The starting design is a helical minibinder of 72 residues, set against an AAA family ATPase from Leisingera.

Target sequence: MKAAIILTGLPGSGKSALGHVLARQLSWPCLDRDDFLEALSVRAADATPEQRRRLEQECDRLFQTAAEALSHCVLVAQWQPRVGAAGFGTPAGWLQQYETLVEVHCACSAEVAAERFGSAKRRLEDLSSRGDVLKWLQVLEAGYPLQAGRLISVPCGLEFDAEQLGRALAAELAET

Starting binder: SESDDENFRKNVKKLIKLALELVEDFEDLDDEEIEEEAEKYARENLGGDEEMYDEFAPIFLAVAAKILKSFR

Every structure and every effect on binding described here is computed, not measured.

The binder sits on its first and third helices. On helix 1, Phe8, Val12, Ile16 and Leu20 cover a hydrophobic strip formed by target Pro29, Leu31, Phe36, Ala39 and Leu40, while binder Arg9 and Lys13 pair with target Asp35 and Glu38. Helix 3 lies along the target helix bearing Leu62, Thr65, Ala66 and Ala69.

## Step 1: Val63→Ile and Lys66→Leu

These two helix 3 replacements rank higher than the start, and the variant becomes the current lead. Binder residue 63 keeps target Ala66 but trades Leu70 for Leu62; binder residue 66 keeps target Thr65 and trades Ala69 for Leu62. Gathering nonpolar side chains around that leucine plausibly buries it better, though neither replacement can be credited alone. Elsewhere, binder Glu24 gains a salt bridge to target Arg43, and binder Phe56 meets target Pro29.

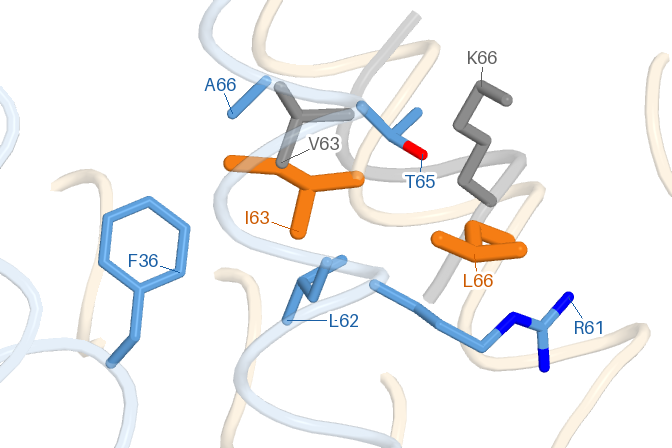
Val63→Ile and Lys66→Leu, with the old binder overlaid on the new pose: old side chains are gray, new ones orange, and target Phe36, Arg61, Leu62, Thr65 and Ala66 blue. Throughout, dashed lines are the polar contacts of just the one model drawn; only those that persist from model to model count as bonds in the text.

## Step 2: Ile67→Ser and Phe71→Tyr

The pair brings a large predicted loss. In the current lead, Ile67 touches target Leu62, and Phe71 rests against target Leu40 and Glu58; the variant cannot be placed reliably. Both replacements bring hydroxyl groups toward leucines, which probably makes this patch costlier to bury.

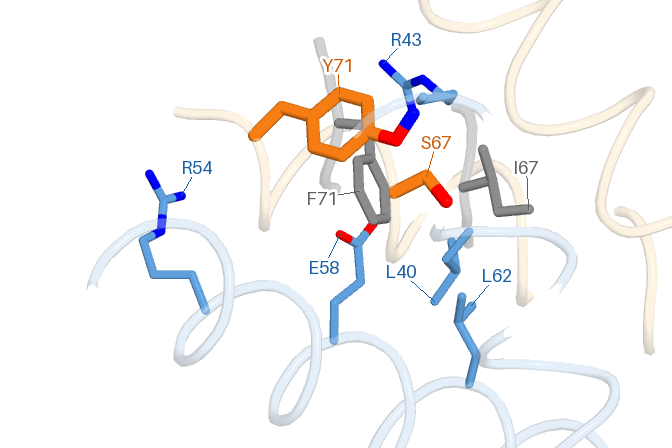
Ile67→Ser and Phe71→Tyr near target Leu40, Arg43, Arg54, Glu58 and Leu62.

## Step 3: Asp4→Arg

Reversing this charge leaves the ranking about level, so Asp4 stays. Neither side chain holds a lasting contact with the target, which may be why the charge matters little.

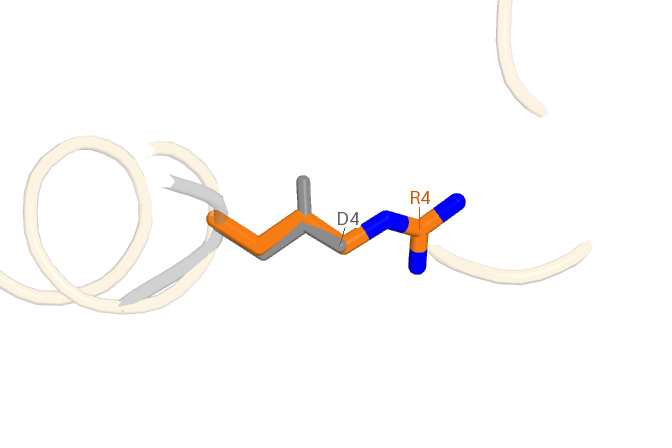
Asp4→Arg, with no target residue near enough to draw.

## Step 4: Ala19→Val

This helix 1 replacement gives a predicted gain and is carried forward. Neither alanine nor valine steadily touches the target, so direct contacts do not explain it. Binder Asp25 does gain a salt bridge to target Arg43, and binder Phe56 reaches target Leu70. Perhaps the bulkier valine adjusts how the binder's helices sit together.

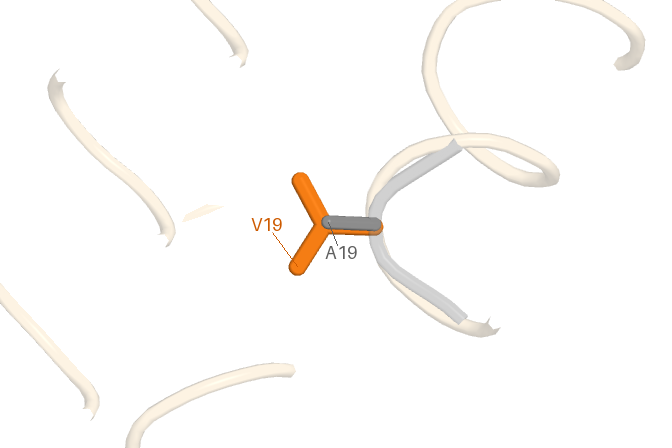
Ala19→Val, with no target residue within drawing range.

## Step 5: Phe8→Ile and Ile59→Asn

The variant ranks far below the current lead. Phe8 had covered target Pro29 and Leu31, and Ile59 target Ala66 and Leu70; now no dependable pose emerges. Losing the broad aromatic ring, putting a polar amide on a nonpolar patch, or both could be responsible.

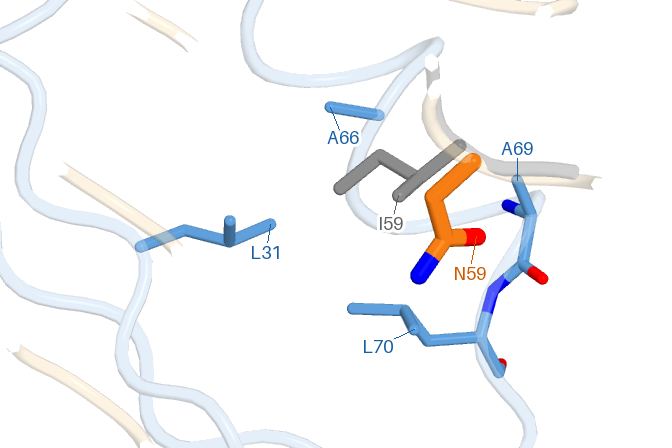
Ile59→Asn overlaid on the earlier pose, beside target Leu31, Ala66, Ala69 and Leu70.

## Step 6: Val12→Arg and Phe56→Met

A large predicted loss follows. In the current lead, Val12 sits against target Phe36, and Phe56 spans target Pro29 and Leu70; the variant's placement is uncertain. A long, charged arginine seems ill suited to valine's hydrophobic site, and flexible methionine may not substitute for a flat ring.

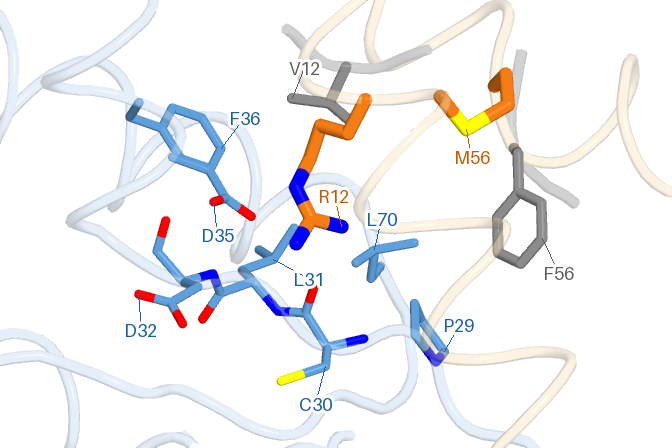
Val12→Arg and Phe56→Met on the earlier pose, with target residues including Pro29, Asp35, Phe36 and Leu70.

## Step 7: Glu21→Asp and Ile59→Val

Shortening both side chains makes no real difference to the rank, and the current lead stands. Asp21 forms a salt bridge with target Arg43, which Glu21 only grazed, but binder Glu24 loses its own bridge there, so the two effects may cancel. Val59 preserves isoleucine's contacts with target Ala66 and Leu70.

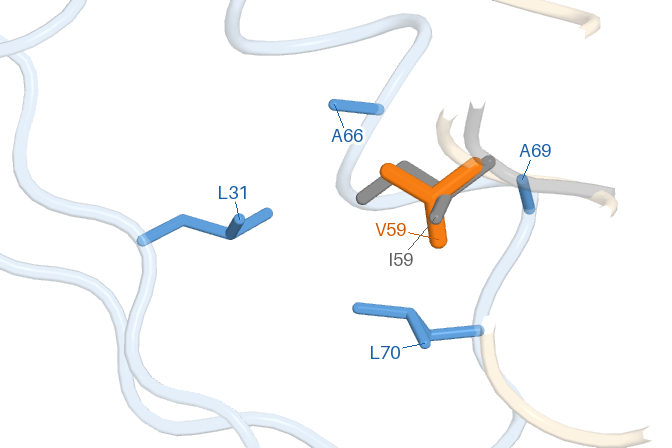
Ile59→Val among target Leu31, Ala66, Ala69 and Leu70.

## Step 8: Ser70→Leu

This replacement ranks about the same and is not kept. The binder's serine hydrogen-bonds to target Glu58, whereas leucine simply leans on it, apparently an even exchange.

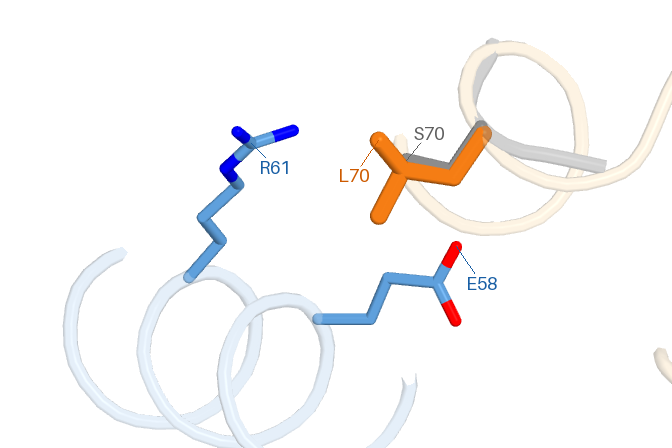
Ser70→Leu beside target Glu58 and Arg61.

## Step 9: Glu24→Asp and Phe56→Ser

Together these rank far lower. Asp24 retains the salt bridge to target Arg43 but not glutamate's packing against it, and binder Asp25 loses its bridge. Ser56 holds neither target Pro29 nor Leu70. The missing ring is a likely cause, although the changes around target Arg43 may contribute.

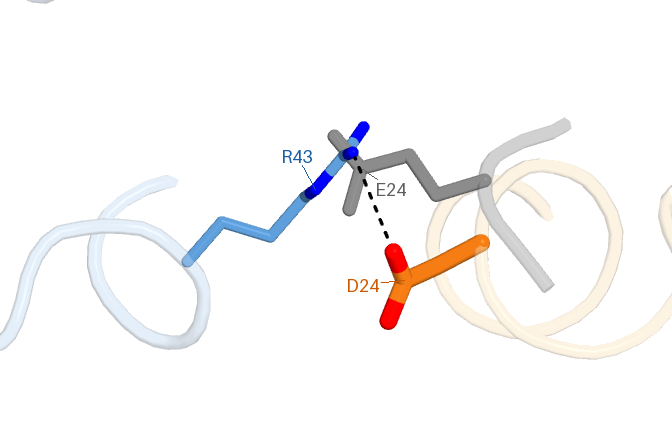
Glu24→Asp next to target Arg43.

## Step 10: Phe56→Gly and Pro58→Asp

The predicted loss is large. Glycine has no side chain to lay across target Pro29 and Leu70, and aspartate puts a charge where proline only brushed target Ala69. Both could also alter the shape of helix 3, but without a trustworthy pose these remain inferences.

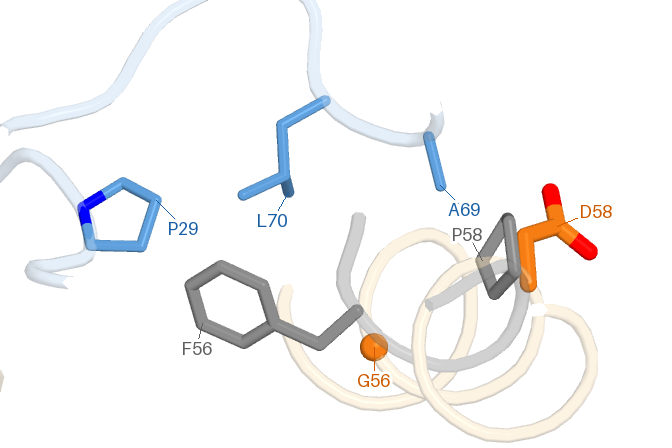
Phe56→Gly and Pro58→Asp superimposed on the earlier pose, near target Pro29, Ala69 and Leu70.

## Step 11: Asp5→Glu and Ile59→Val

This combination ranks higher, and both replacements enter the current lead. Asp5 had a hydrogen bond to target His20 and a salt bridge to target Arg24. Glu5, one methylene longer, keeps the bridge and lies against target His20, Ala23 and Cys30. Val59 adds target Ala69 to its position's contacts. The level result with valine in step 7 hints that glutamate's reach matters more, but neither replacement is tested alone.

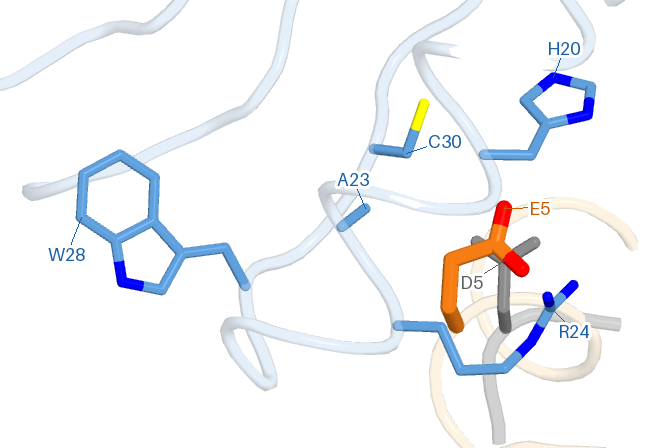
Asp5→Glu with target His20, Ala23, Arg24, Trp28 and Cys30.

## Step 12: Glu2→Leu and Pro58→Ala

The result is a predicted loss. Binder residue 2 has no stable target contact in either form, and residue 58 still only skims target Ala69, so local contacts offer little explanation. Nearby, binder Glu55 gives up a hydrogen bond to target His72 and settles against target Leu70, possibly reflecting a shift in helix 3.

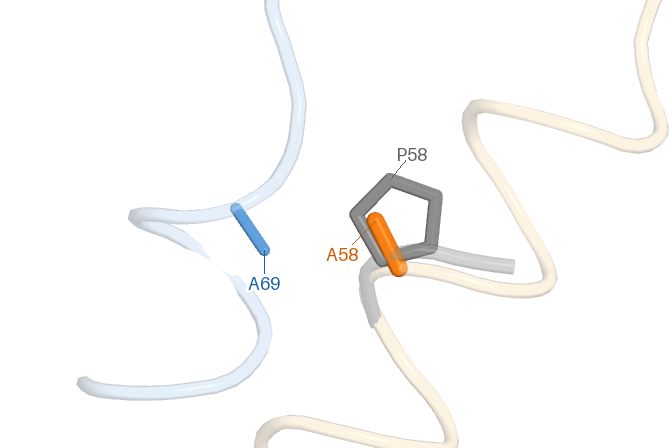
Pro58→Ala beside target Ala69.

## Step 13: Leu18→Met and Lys69→Glu

The ranking hardly moves, and neither replacement is retained. Both binder positions lack persistent target contacts before and after, consistent with their tolerance.

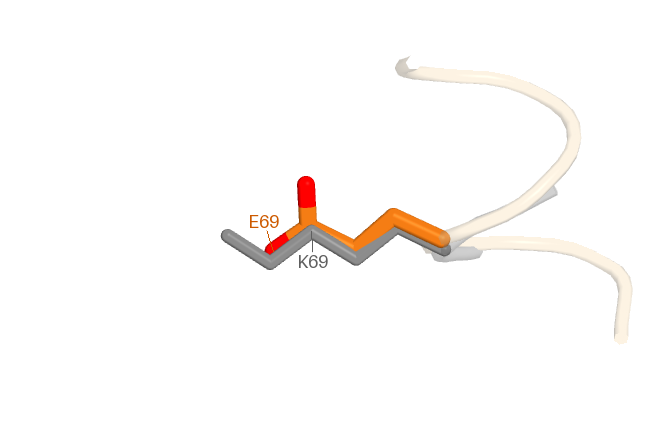
Lys69→Glu, with no target residue close enough to show.

## Step 14: Lys14→Asp

Neither a gain nor a loss is predicted, so Lys14 remains. Position 14 does not engage the target with either charge. Binder Ser3 slips from target Arg24 and binder Lys13 loses its bridge to target Asp35, suggesting that those contacts are dispensable.

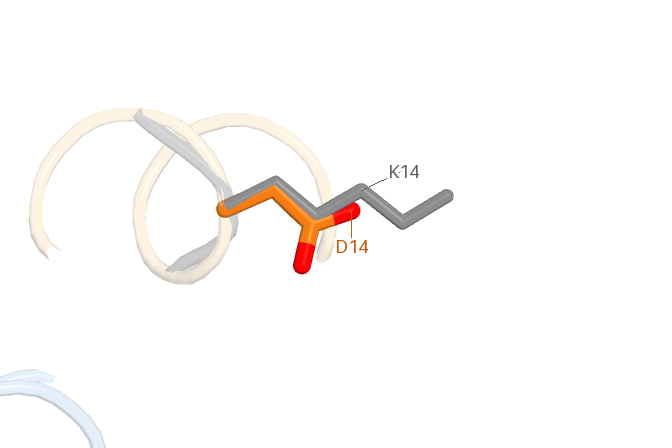
Lys14→Asp, too far from the target for any of its residues to appear.

## Step 15: Ser3→Asn and Lys13→Arg

These replacements rank far lower. Ser3 had touched target Arg24, while Lys13 lay against target Asp35 and Ala39 and formed salt bridges with Asp35 and Glu38. The variant finds no convincing pose. Arginine keeps the charge, so its broader head may fit poorly, but Asn3 could share the blame.

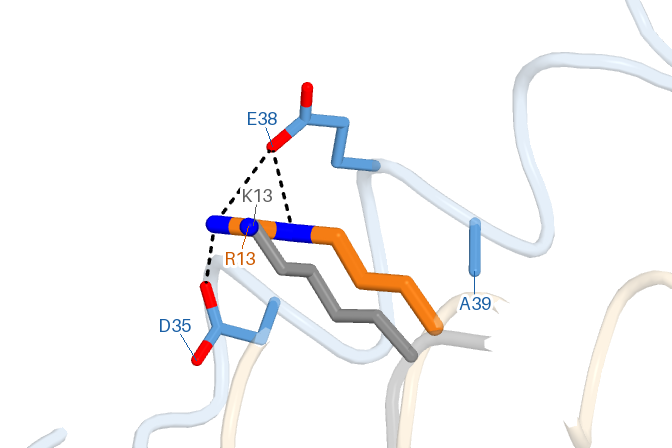
Lys13→Arg facing target Asp35, Glu38 and Ala39.

## The final design

The best design comes from step 11. It carries Asp5→Glu, Ala19→Val, Ile59→Val, Val63→Ile and Lys66→Leu, ranks far higher than the start, and has a confidently predicted interface.

Final binder: SESDEENFRKNVKKLIKLVLELVEDFEDLDDEEIEEEAEKYARENLGGDEEMYDEFAPVFLAIAALILKSFR

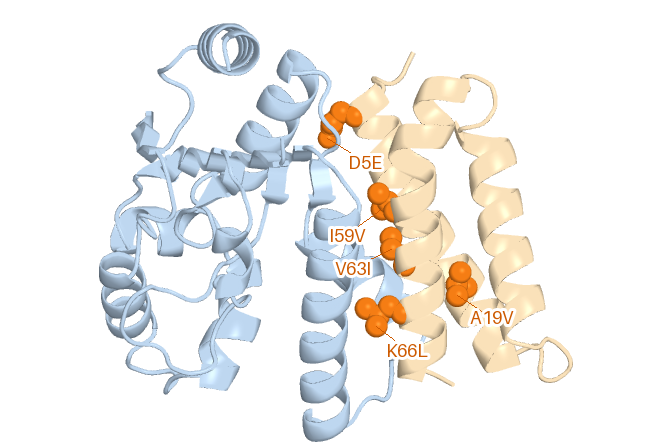
The final complex, with the target pale blue, the binder pale orange and side chains that differ from the start as orange spheres.

## What this target wants

The predictions favor a hydrophobic face spread over two helices. Binder Phe8, Val12, Ile16 and Leu20 cover the target strip from Pro29 to Leu40. On helix 3, aliphatic side chains at 59, 63, 66 and 67 cover the target from Leu62 to Leu70, flanked by binder phenylalanines at 56 and 71. Away from direct contact, valine is preferred to alanine at binder position 19.

Around that face, the favored design matches charges: binder Glu5 with target Arg24, binder Arg9 and Lys13 with the target's Asp35 and Glu38 patch, and binder Glu24 and Asp25 with target Arg43.

The predictions argue against polar or charged side chains at binder positions 12, 59 and 67, against replacing Phe8, Phe56, Pro58 or Phe71, and against assuming that arginine can stand in for Lys13. Each warning rests on paired replacements; the most consistent concerns Phe56, since every variant lacking it ranks far lower.